Side-chain swaps in a nanobody against a DUF2188 protein

The target was a DUF2188 domain-containing protein from Caulobacterales.

Target sequence: MPTYRAYRLDADREFRSGVWIDARNDLDAVQRAEELCDPATPFVEVRKADRVIDEVDCEEVAEEKPSVSRSGSRGVA

Starting nanobody, numbered sequentially along the chain: QVQLVESGGGLVQAGDSLRLSCAASGRTDDVLGMGWFRQAPGKERERVASIELGNDKTDYADSVKGRFTISRDNAKRTLYLQMNTLKPEDTAVYYCAALDKYGRTYWGQGTQVTVSS

Predicted structure:
Amino acid sequence: MPTYRAYRLDADREFRSGVWIDARNDLDAVQRAEELCDPATPFVEVRKADRVIDEVDCEEVAEEKPSVSRSGSRGVA
Amino acid sequence: QVQLVESGGGLVQAGDSLRLSCAASGRTDDVLGMGWFRQAPGKERERVASIELGNDKTDYADSVKGRFTISRDNAKRTLYLQMNTLKPEDTAVYYCAALDKYGRTYWGQGTQVTVSS
Repeated sequence: MPTYRAYRLDADREFRSGVWIDARNDLDAVQRAEELCDPATPFVEVRKADRVIDEVDCEEVAEEKPSVSRSGSRGVA
Repeated sequence: QVQLVESGGGLVQAGDSLRLSCAASGRTDDVLGMGWFRQAPGKERERVASIELGNDKTDYADSVKGRFTISRDNAKRTLYLQMNTLKPEDTAVYYCAALDKYGRTYWGQGTQVTVSS
């Protein structure tokens, strides 16, 4: 299984930490990098060797996985 | 430039424990993550355990969860792998690895671990 690298970036896009992730391909690597998102991590950069694959915006990831509870206008009765 | 030197490998019996060490030298202030990889004969190199140095978060391959523990001593610039309840399947050359803030990866020369039944 190919190994990718993921870097946690701060709000200034400076590298704060790095980790290896095991992924089947580039798409899977980005999906696994999204799992690294947390409140302290605004962005995650994914690389394979010297090539940048993608930069994950963790705010967008949080918006795509909202709480299961529903409120407001979305579920108008 | 970062140099990594592993030690602590050897021949042990199934069920035994071993502790691997990895001494880091050079530009170690630029290191953002460290880990252990292993390669058995005829197999691809696989990640065993990793630690992020900014937040000390750890991660393990499923095959070693609950048996292996990665840790570090920042003052000594040393990474450790405590391997408990060793199995013949853990037989491999173990490599220390580091990632720096410039996107470079560094590897040690490896240390052999052999687990007999």

Every structure and binding outcome here came from prediction, and none was measured.

The first variant combined L53W in CDR2 with L99M in CDR3 and was predicted to improve binding. The binder's Leu99 had rested against target Arg5, Gly18, Val19 and Trp20, and the longer, flexible methionine kept these while reaching Tyr7. Trp53 only grazed target Ser17. Elsewhere, binder Ser50 gained a hydrogen bond to the backbone of target Trp20, while binder Asp100 lost its backbone bond to Tyr7. Methionine seemed the likelier contributor, although neither swap was isolated. This design became the incumbent, the basis for further changes.

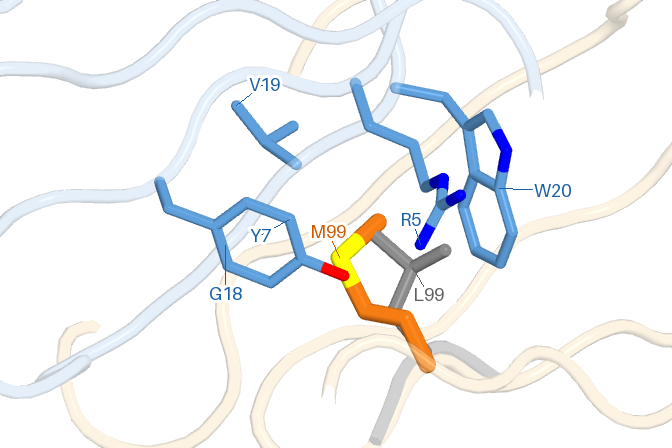
L99M beside target Arg5, Tyr7 and Trp20, with the old side chain gray, the new one orange and target residues blue. Dashes in these pictures mark polar contacts in a single prediction; the text counts only contacts that most of the models share.

S50D with A97W was predicted to impair binding severely, and the incumbent stayed. In CDR2, aspartate lost the serine's hydrogen bond to target Trp20. In CDR3, Trp97 still lay against Trp20, as alanine had, but binder Leu32 lost its contact with target Tyr7 and its backbone bond to Gly18. Added bulk or charge beside Trp20 may have shifted the binder.

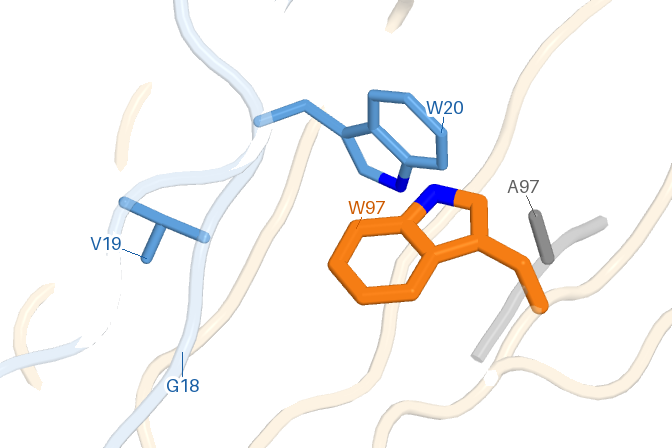
A97W with target Gly18, Val19 and Trp20.

Pairing L32F with M99D also greatly impaired predicted binding, and both were discarded. In CDR1, Leu32 had covered target Tyr7, Phe15, Arg16 and Ser17, next to the surface under binder Met99. The variant could not be placed reliably on the target. Burying a carboxylate where methionine had sat was a plausible cost, but the phenylalanine could also have been responsible.

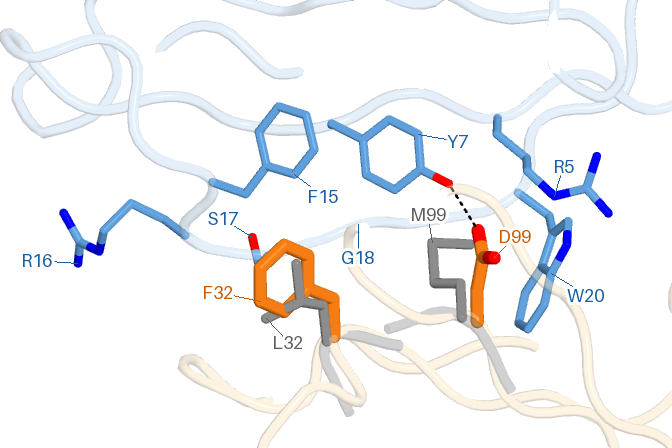
L32F and M99D with target residues including Tyr7, Phe15 and Trp20.

L32V with E52L left predicted binding about the same and was not kept. The shorter valine gave up target Phe15 but preserved the backbone bond to Gly18. In CDR2, Leu52 lost glutamate's salt bridge to target Arg8 and hydrogen bond to Ser17, and extended its packing from Arg8 and Val19 to Ser17 and Gly18. Either the lost interactions mattered little or the new packing compensated.

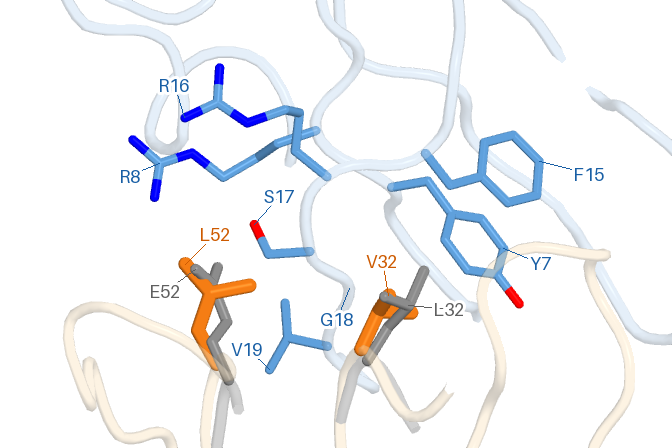
L32V and E52L with target residues including Arg8, Phe15 and Ser17.

Two CDR3 swaps, A97V and R104T, were predicted to impair binding greatly and were dropped. Val97 stayed against target Trp20, while Thr104 gave up the arginine's glancing contact with target Arg5. Such modest changes did not account for so large a loss. A branched side chain may have crowded Trp20, which would fit the earlier tryptophan result, but position 97 was never changed alone.

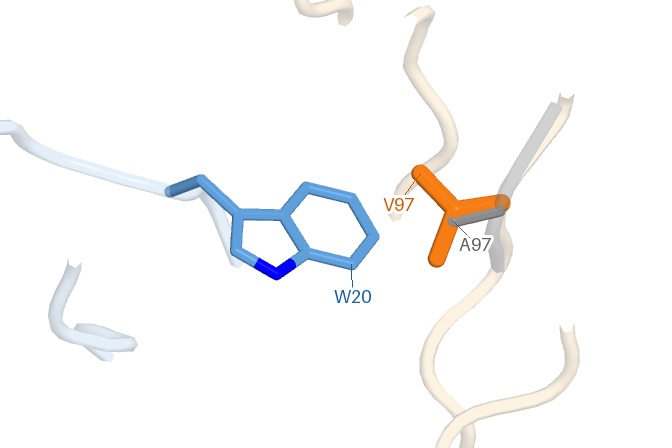
A97V beside target Trp20.

On its own, L32F was predicted to impair binding sharply, so leucine stayed. The ring retained all of leucine's partners and the backbone bond, and added packing against target Gly18. The only loss was between binder Thr105 and target Trp20, which the L32V and E52L variant had also lost without evident harm. The contacts did not explain this result.

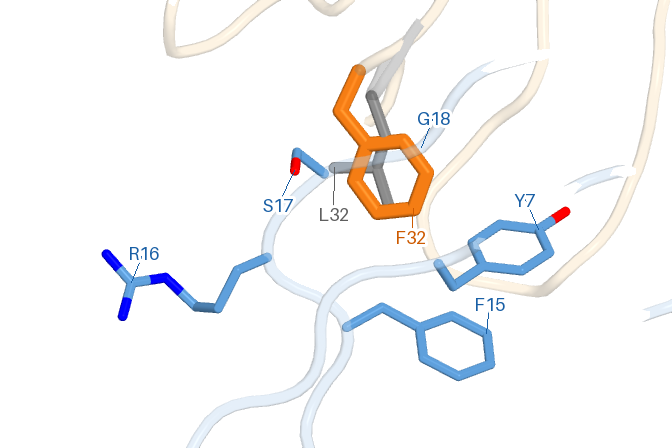
L32F with target Tyr7, Phe15, Arg16, Ser17 and Gly18.

The single CDR3 swap G103T was predicted to improve binding. Glycine had offered only a backbone hydrogen bond to target Arg5. Threonine preserved that bond and laid its side chain against target Tyr7, Phe15 and Arg47, so the gain probably came from covering surface that glycine left open, perhaps helped by a stiffer loop. The contact between binder Thr105 and target Trp20 disappeared here too, another sign that it was dispensable. Thr103 joined Trp53 and Met99 in the incumbent.

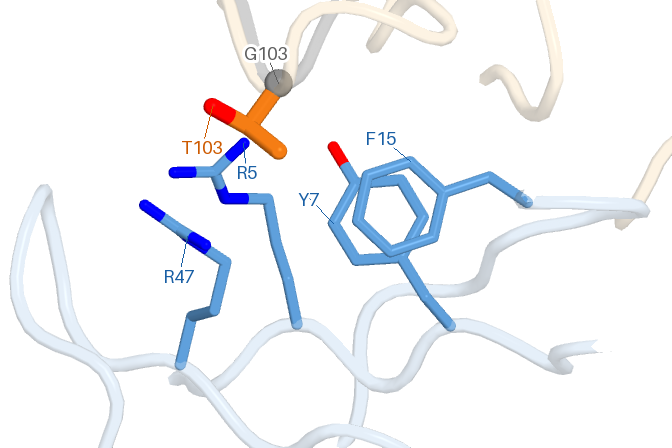
G103T with target Arg5, Tyr7, Phe15 and Arg47.

In CDR2, E52N together with N55R impaired predicted binding, and neither was retained. Asn52 kept the hydrogen bond to target Ser17 but lost the salt bridge to Arg8 and the packing around it. Arg55, replacing an asparagine that had hardly reached the target, formed a salt bridge to target Asp38, while binder Lys57 lost its own bridge to that residue. The new arginine also pressed against target Arg8. Removing a negative charge and adding a positive one beside that arginine was a likely source of the penalty.

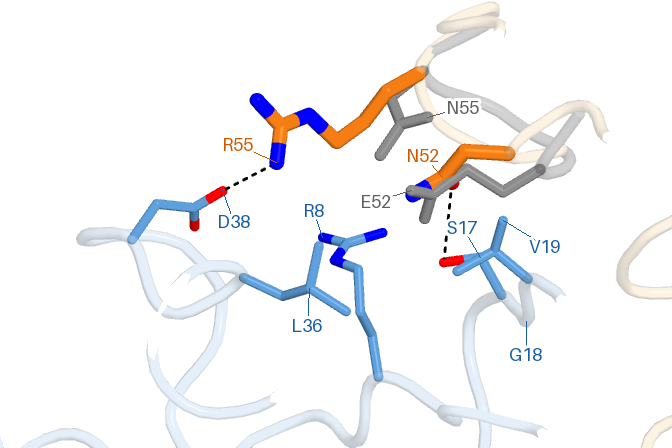
E52N and N55R with target residues including Arg8, Ser17 and Asp38.

D59I with T103Y made no appreciable difference to predicted binding, and the incumbent stood. In CDR2, Ile59 settled against target Val19, which aspartate had only brushed. Tyr103 kept threonine's contacts and reached far enough to hydrogen bond with target Glu45. Meanwhile binder Leu32 lost target Arg16, and binder Lys57 lost its salt bridge to Asp38. Position 103 evidently had room for a ring, but the pair brought no net benefit.

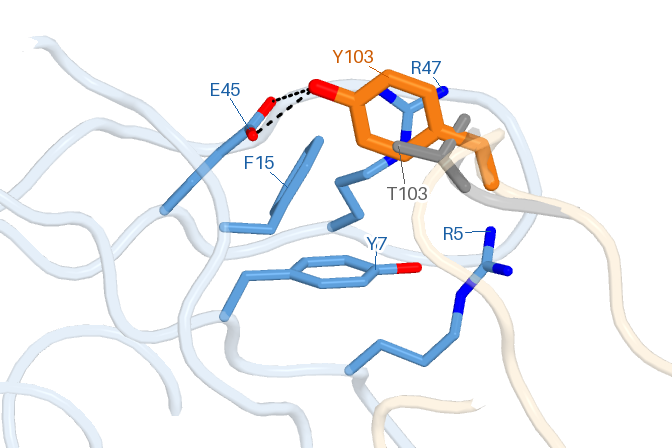
T103Y with target Arg5, Tyr7, Phe15, Glu45 and Arg47.

The neighboring CDR1 swaps L32F and G33S were predicted to improve binding, and both passed into the incumbent. Phe32 covered target Tyr7 and the stretch from Phe15 to Gly18, but no longer made leucine's backbone bond to Gly18. Ser33 now hydrogen bonded to the Gly18 backbone and leaned on target Trp20, where glycine had scarcely touched either. Binder Ser50 gave up its hydrogen bond to Trp20. Since L32F alone had fared so badly, the serine may have supplied an alternative anchor that let the ring sit comfortably. However, G33S was never tried alone, and Thr103 had arrived in the meantime, so the clear lesson was that phenylalanine's value depended on its surroundings.

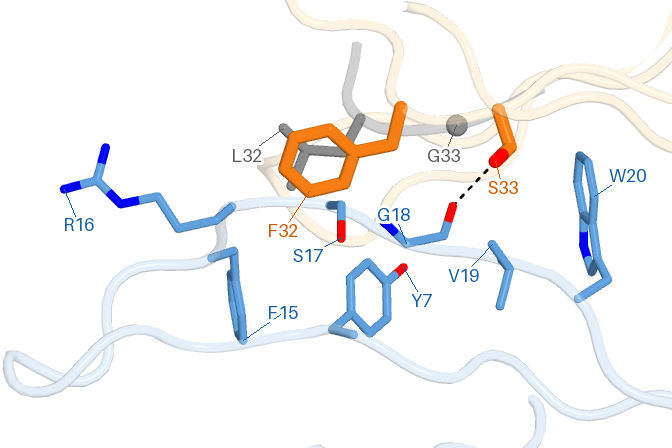
L32F and G33S with target residues including Tyr7, Phe15, Gly18 and Trp20.

With D30G in CDR1 and K57S in CDR2, predicted binding was essentially unchanged, and the variant was set aside. Neither aspartate nor glycine at position 30 made lasting contact with the target. Lys57 had sat near the like charge of target Arg8, and the short serine withdrew from the interface. Removing that apparent repulsion brought no visible reward.

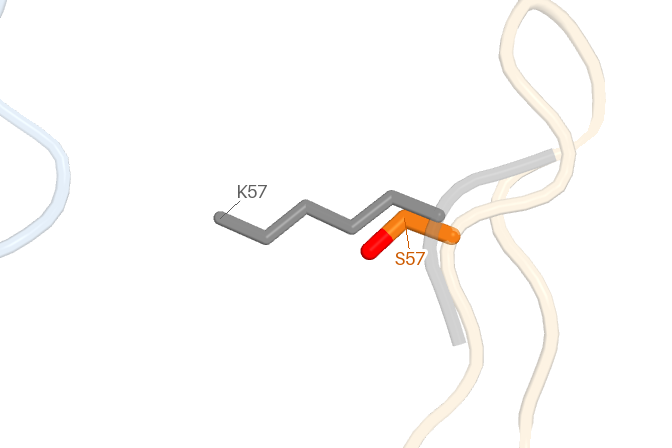
K57S, with no target residue close enough to be drawn.

Combining N55S with K57S likewise left predicted binding level with the incumbent, which stayed. By this stage binder Asn55 had no consistent partner on the target, and serine found none either. Ser57 again removed the positive charge near target Arg8 without adding a contact.

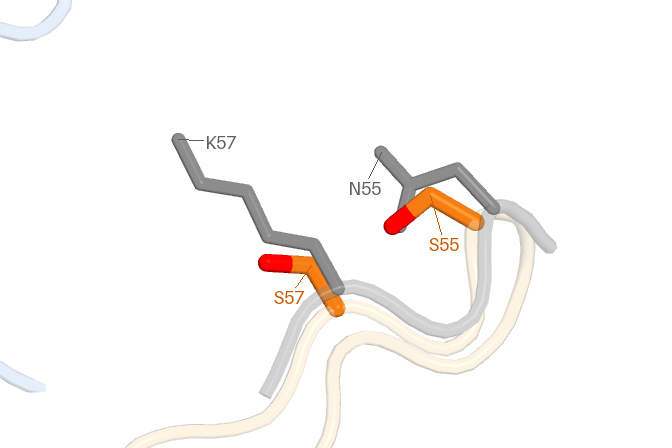
N55S and K57S, with no target residue near enough to appear.

K57S was then made alone, had a neutral effect on predicted binding and was not adopted. This made it unlikely that the accompanying swaps had been hiding a benefit. The lysine's proximity to target Arg8 apparently cost little, perhaps because a flexible side chain at the rim can turn its charge toward solvent.

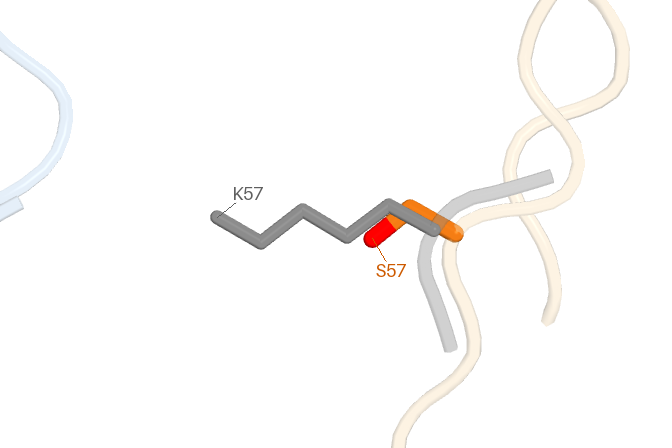
K57S as a single swap, with no target residue within drawing range.

F32I with A98V was predicted to impair binding and was rejected. Isoleucine held on to target Tyr7 and Ser17 but lost the ring's contacts with Phe15, Arg16 and Gly18. In CDR3, position 98 only skimmed target Trp20, whether alanine or valine. The smaller footprint at position 32 was the more visible explanation, although an effect of Val98 on the loop could not be excluded.

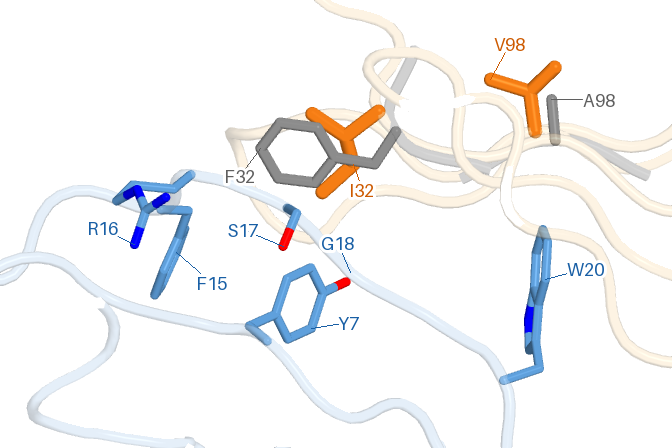
F32I and A98V with target residues including Tyr7, Phe15, Ser17 and Trp20.

S33H, made by itself, severely impaired predicted binding, and serine stayed. Ser33 had tucked against target Trp20 while bonding to the Gly18 backbone, and with histidine there was no dependable model of the complex. Because glycine and serine had both been accommodated, the simplest inference was that an imidazole ring was too large for a position so close to the target strand.

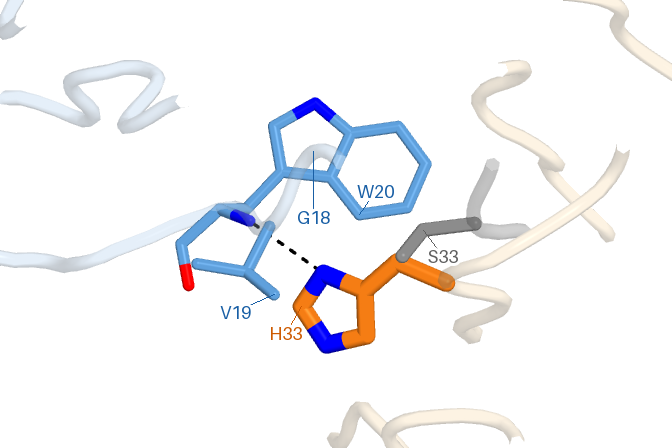
S33H with target Gly18, Val19 and Trp20.

The CDR3 pair M99T and T103G was predicted to impair binding heavily and went no further. Met99 had spanned target Arg5, Tyr7 and Gly18 through Trp20, while Thr103 had covered Tyr7 and Phe15 and by now also hydrogen bonded to target Arg47. No convincing placement emerged for the variant. Returning to glycine undid an earlier gain, and a short, polar threonine probably could not match methionine's reach, but their shares of the loss could not be separated.

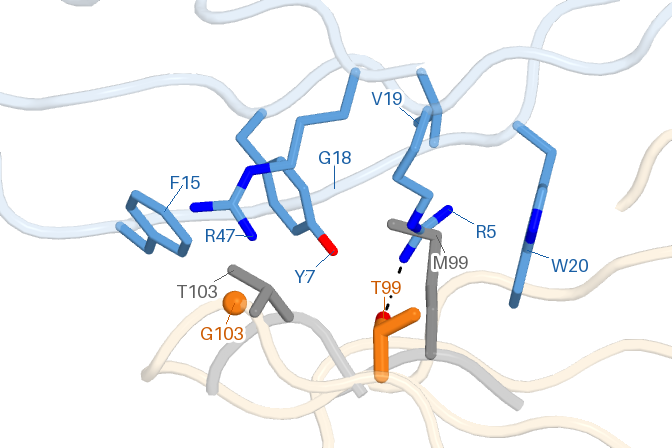
M99T and T103G with target residues including Arg5, Tyr7, Trp20 and Arg47.

After E52D, predicted binding remained much as it was, and the incumbent kept glutamate. Shorter by one methylene, aspartate lost the salt bridge to target Arg8 and only just reached Val19. Together with the earlier leucine variant, this suggested that the bridge contributed little, and that the trouble with E52N and N55R owed more to the added arginine than to the missing bridge.

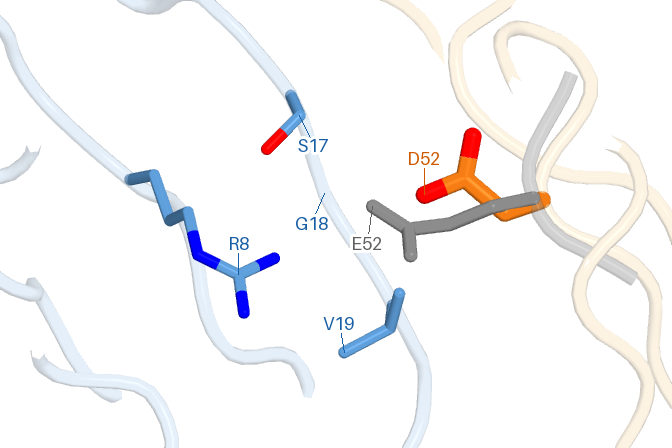
E52D with target Arg8, Ser17, Gly18 and Val19.

K101L in CDR3 was predicted to impair binding, so lysine remained. Lys101 had made only a faint contact with target Phe15. Leucine packed against target Arg16, and binder Thr105 gained a hydrogen bond to Arg5, but binder Phe32 lost its contact with Phe15. The new contacts may have come at the expense of more valuable aromatic packing.

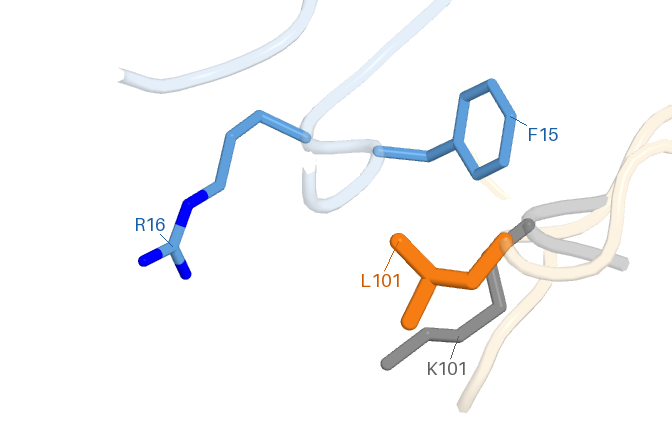
K101L with target Phe15 and Arg16.

F32M with S50L impaired predicted binding and was not carried forward. Methionine reproduced the phenylalanine's contacts except for target Gly18. Leu50 added target Val19 to the serine's contact with Trp20, but binder Ser33 came away from Trp20, and the binder's framework Arg47 lost its packing against target Asp22. Renewed polar contacts from binder Glu52 and Lys57 did not make up the difference. Either the missing ring or extra bulk beside Trp20 could have been the cause.

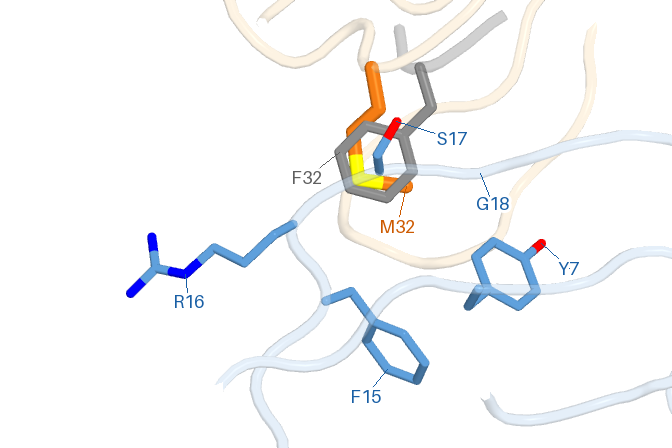
F32M with target Tyr7, Phe15, Arg16, Ser17 and Gly18.

The best design overall was the incumbent carrying L32F, G33S, L53W, L99M and G103T. Its interface was modelled with confidence, and it was predicted to bind far better than the starting nanobody.

Final sequence: QVQLVESGGGLVQAGDSLRLSCAASGRTDDVFSMGWFRQAPGKERERVASIEWGNDKTDYADSVKGRFTISRDNAKRTLYLQMNTLKPEDTAVYYCAAMDKYTRTYWGQGTQVTVSS

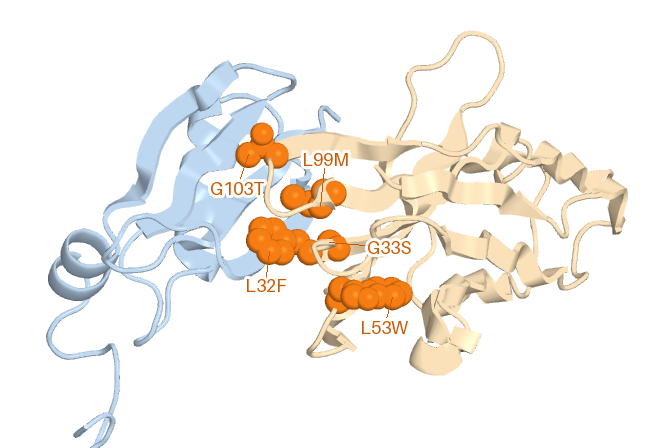
The whole final complex, with the target pale blue, the binder pale orange and the side chains that differ from the start as orange spheres.

Taken together, the predictions favored a binder that closely covered the target's stretch from Phe15 to Trp20, along with Arg5 and Tyr7. Binder positions 32, 33, 99 and 103 carried much of that interface. Position 99 suited a long, flexible, nonpolar side chain, and variants containing aspartate or threonine there fared very poorly. Position 103 benefited from a side chain that reached target Tyr7, Phe15 and Arg47 while keeping the backbone bond to Arg5, with threonine sufficient and tyrosine tolerated. Phenylalanine at 32 was favored in the company of Ser33 and Thr103 but strongly disfavored without them, and position 33 needed to stay small.

Around target Trp20, the favored designs kept the small binder residues Ser33, Ser50 and Ala97, supported by framework Phe37 and Arg47, the latter also forming a salt bridge to target Asp22. The charges at binder positions 52 and 57 appeared to matter much less. The predictions argued against added bulk beside Trp20, against leucine at binder position 101, and against combining a neutral residue at 52 with an arginine at 55, next to target Arg8.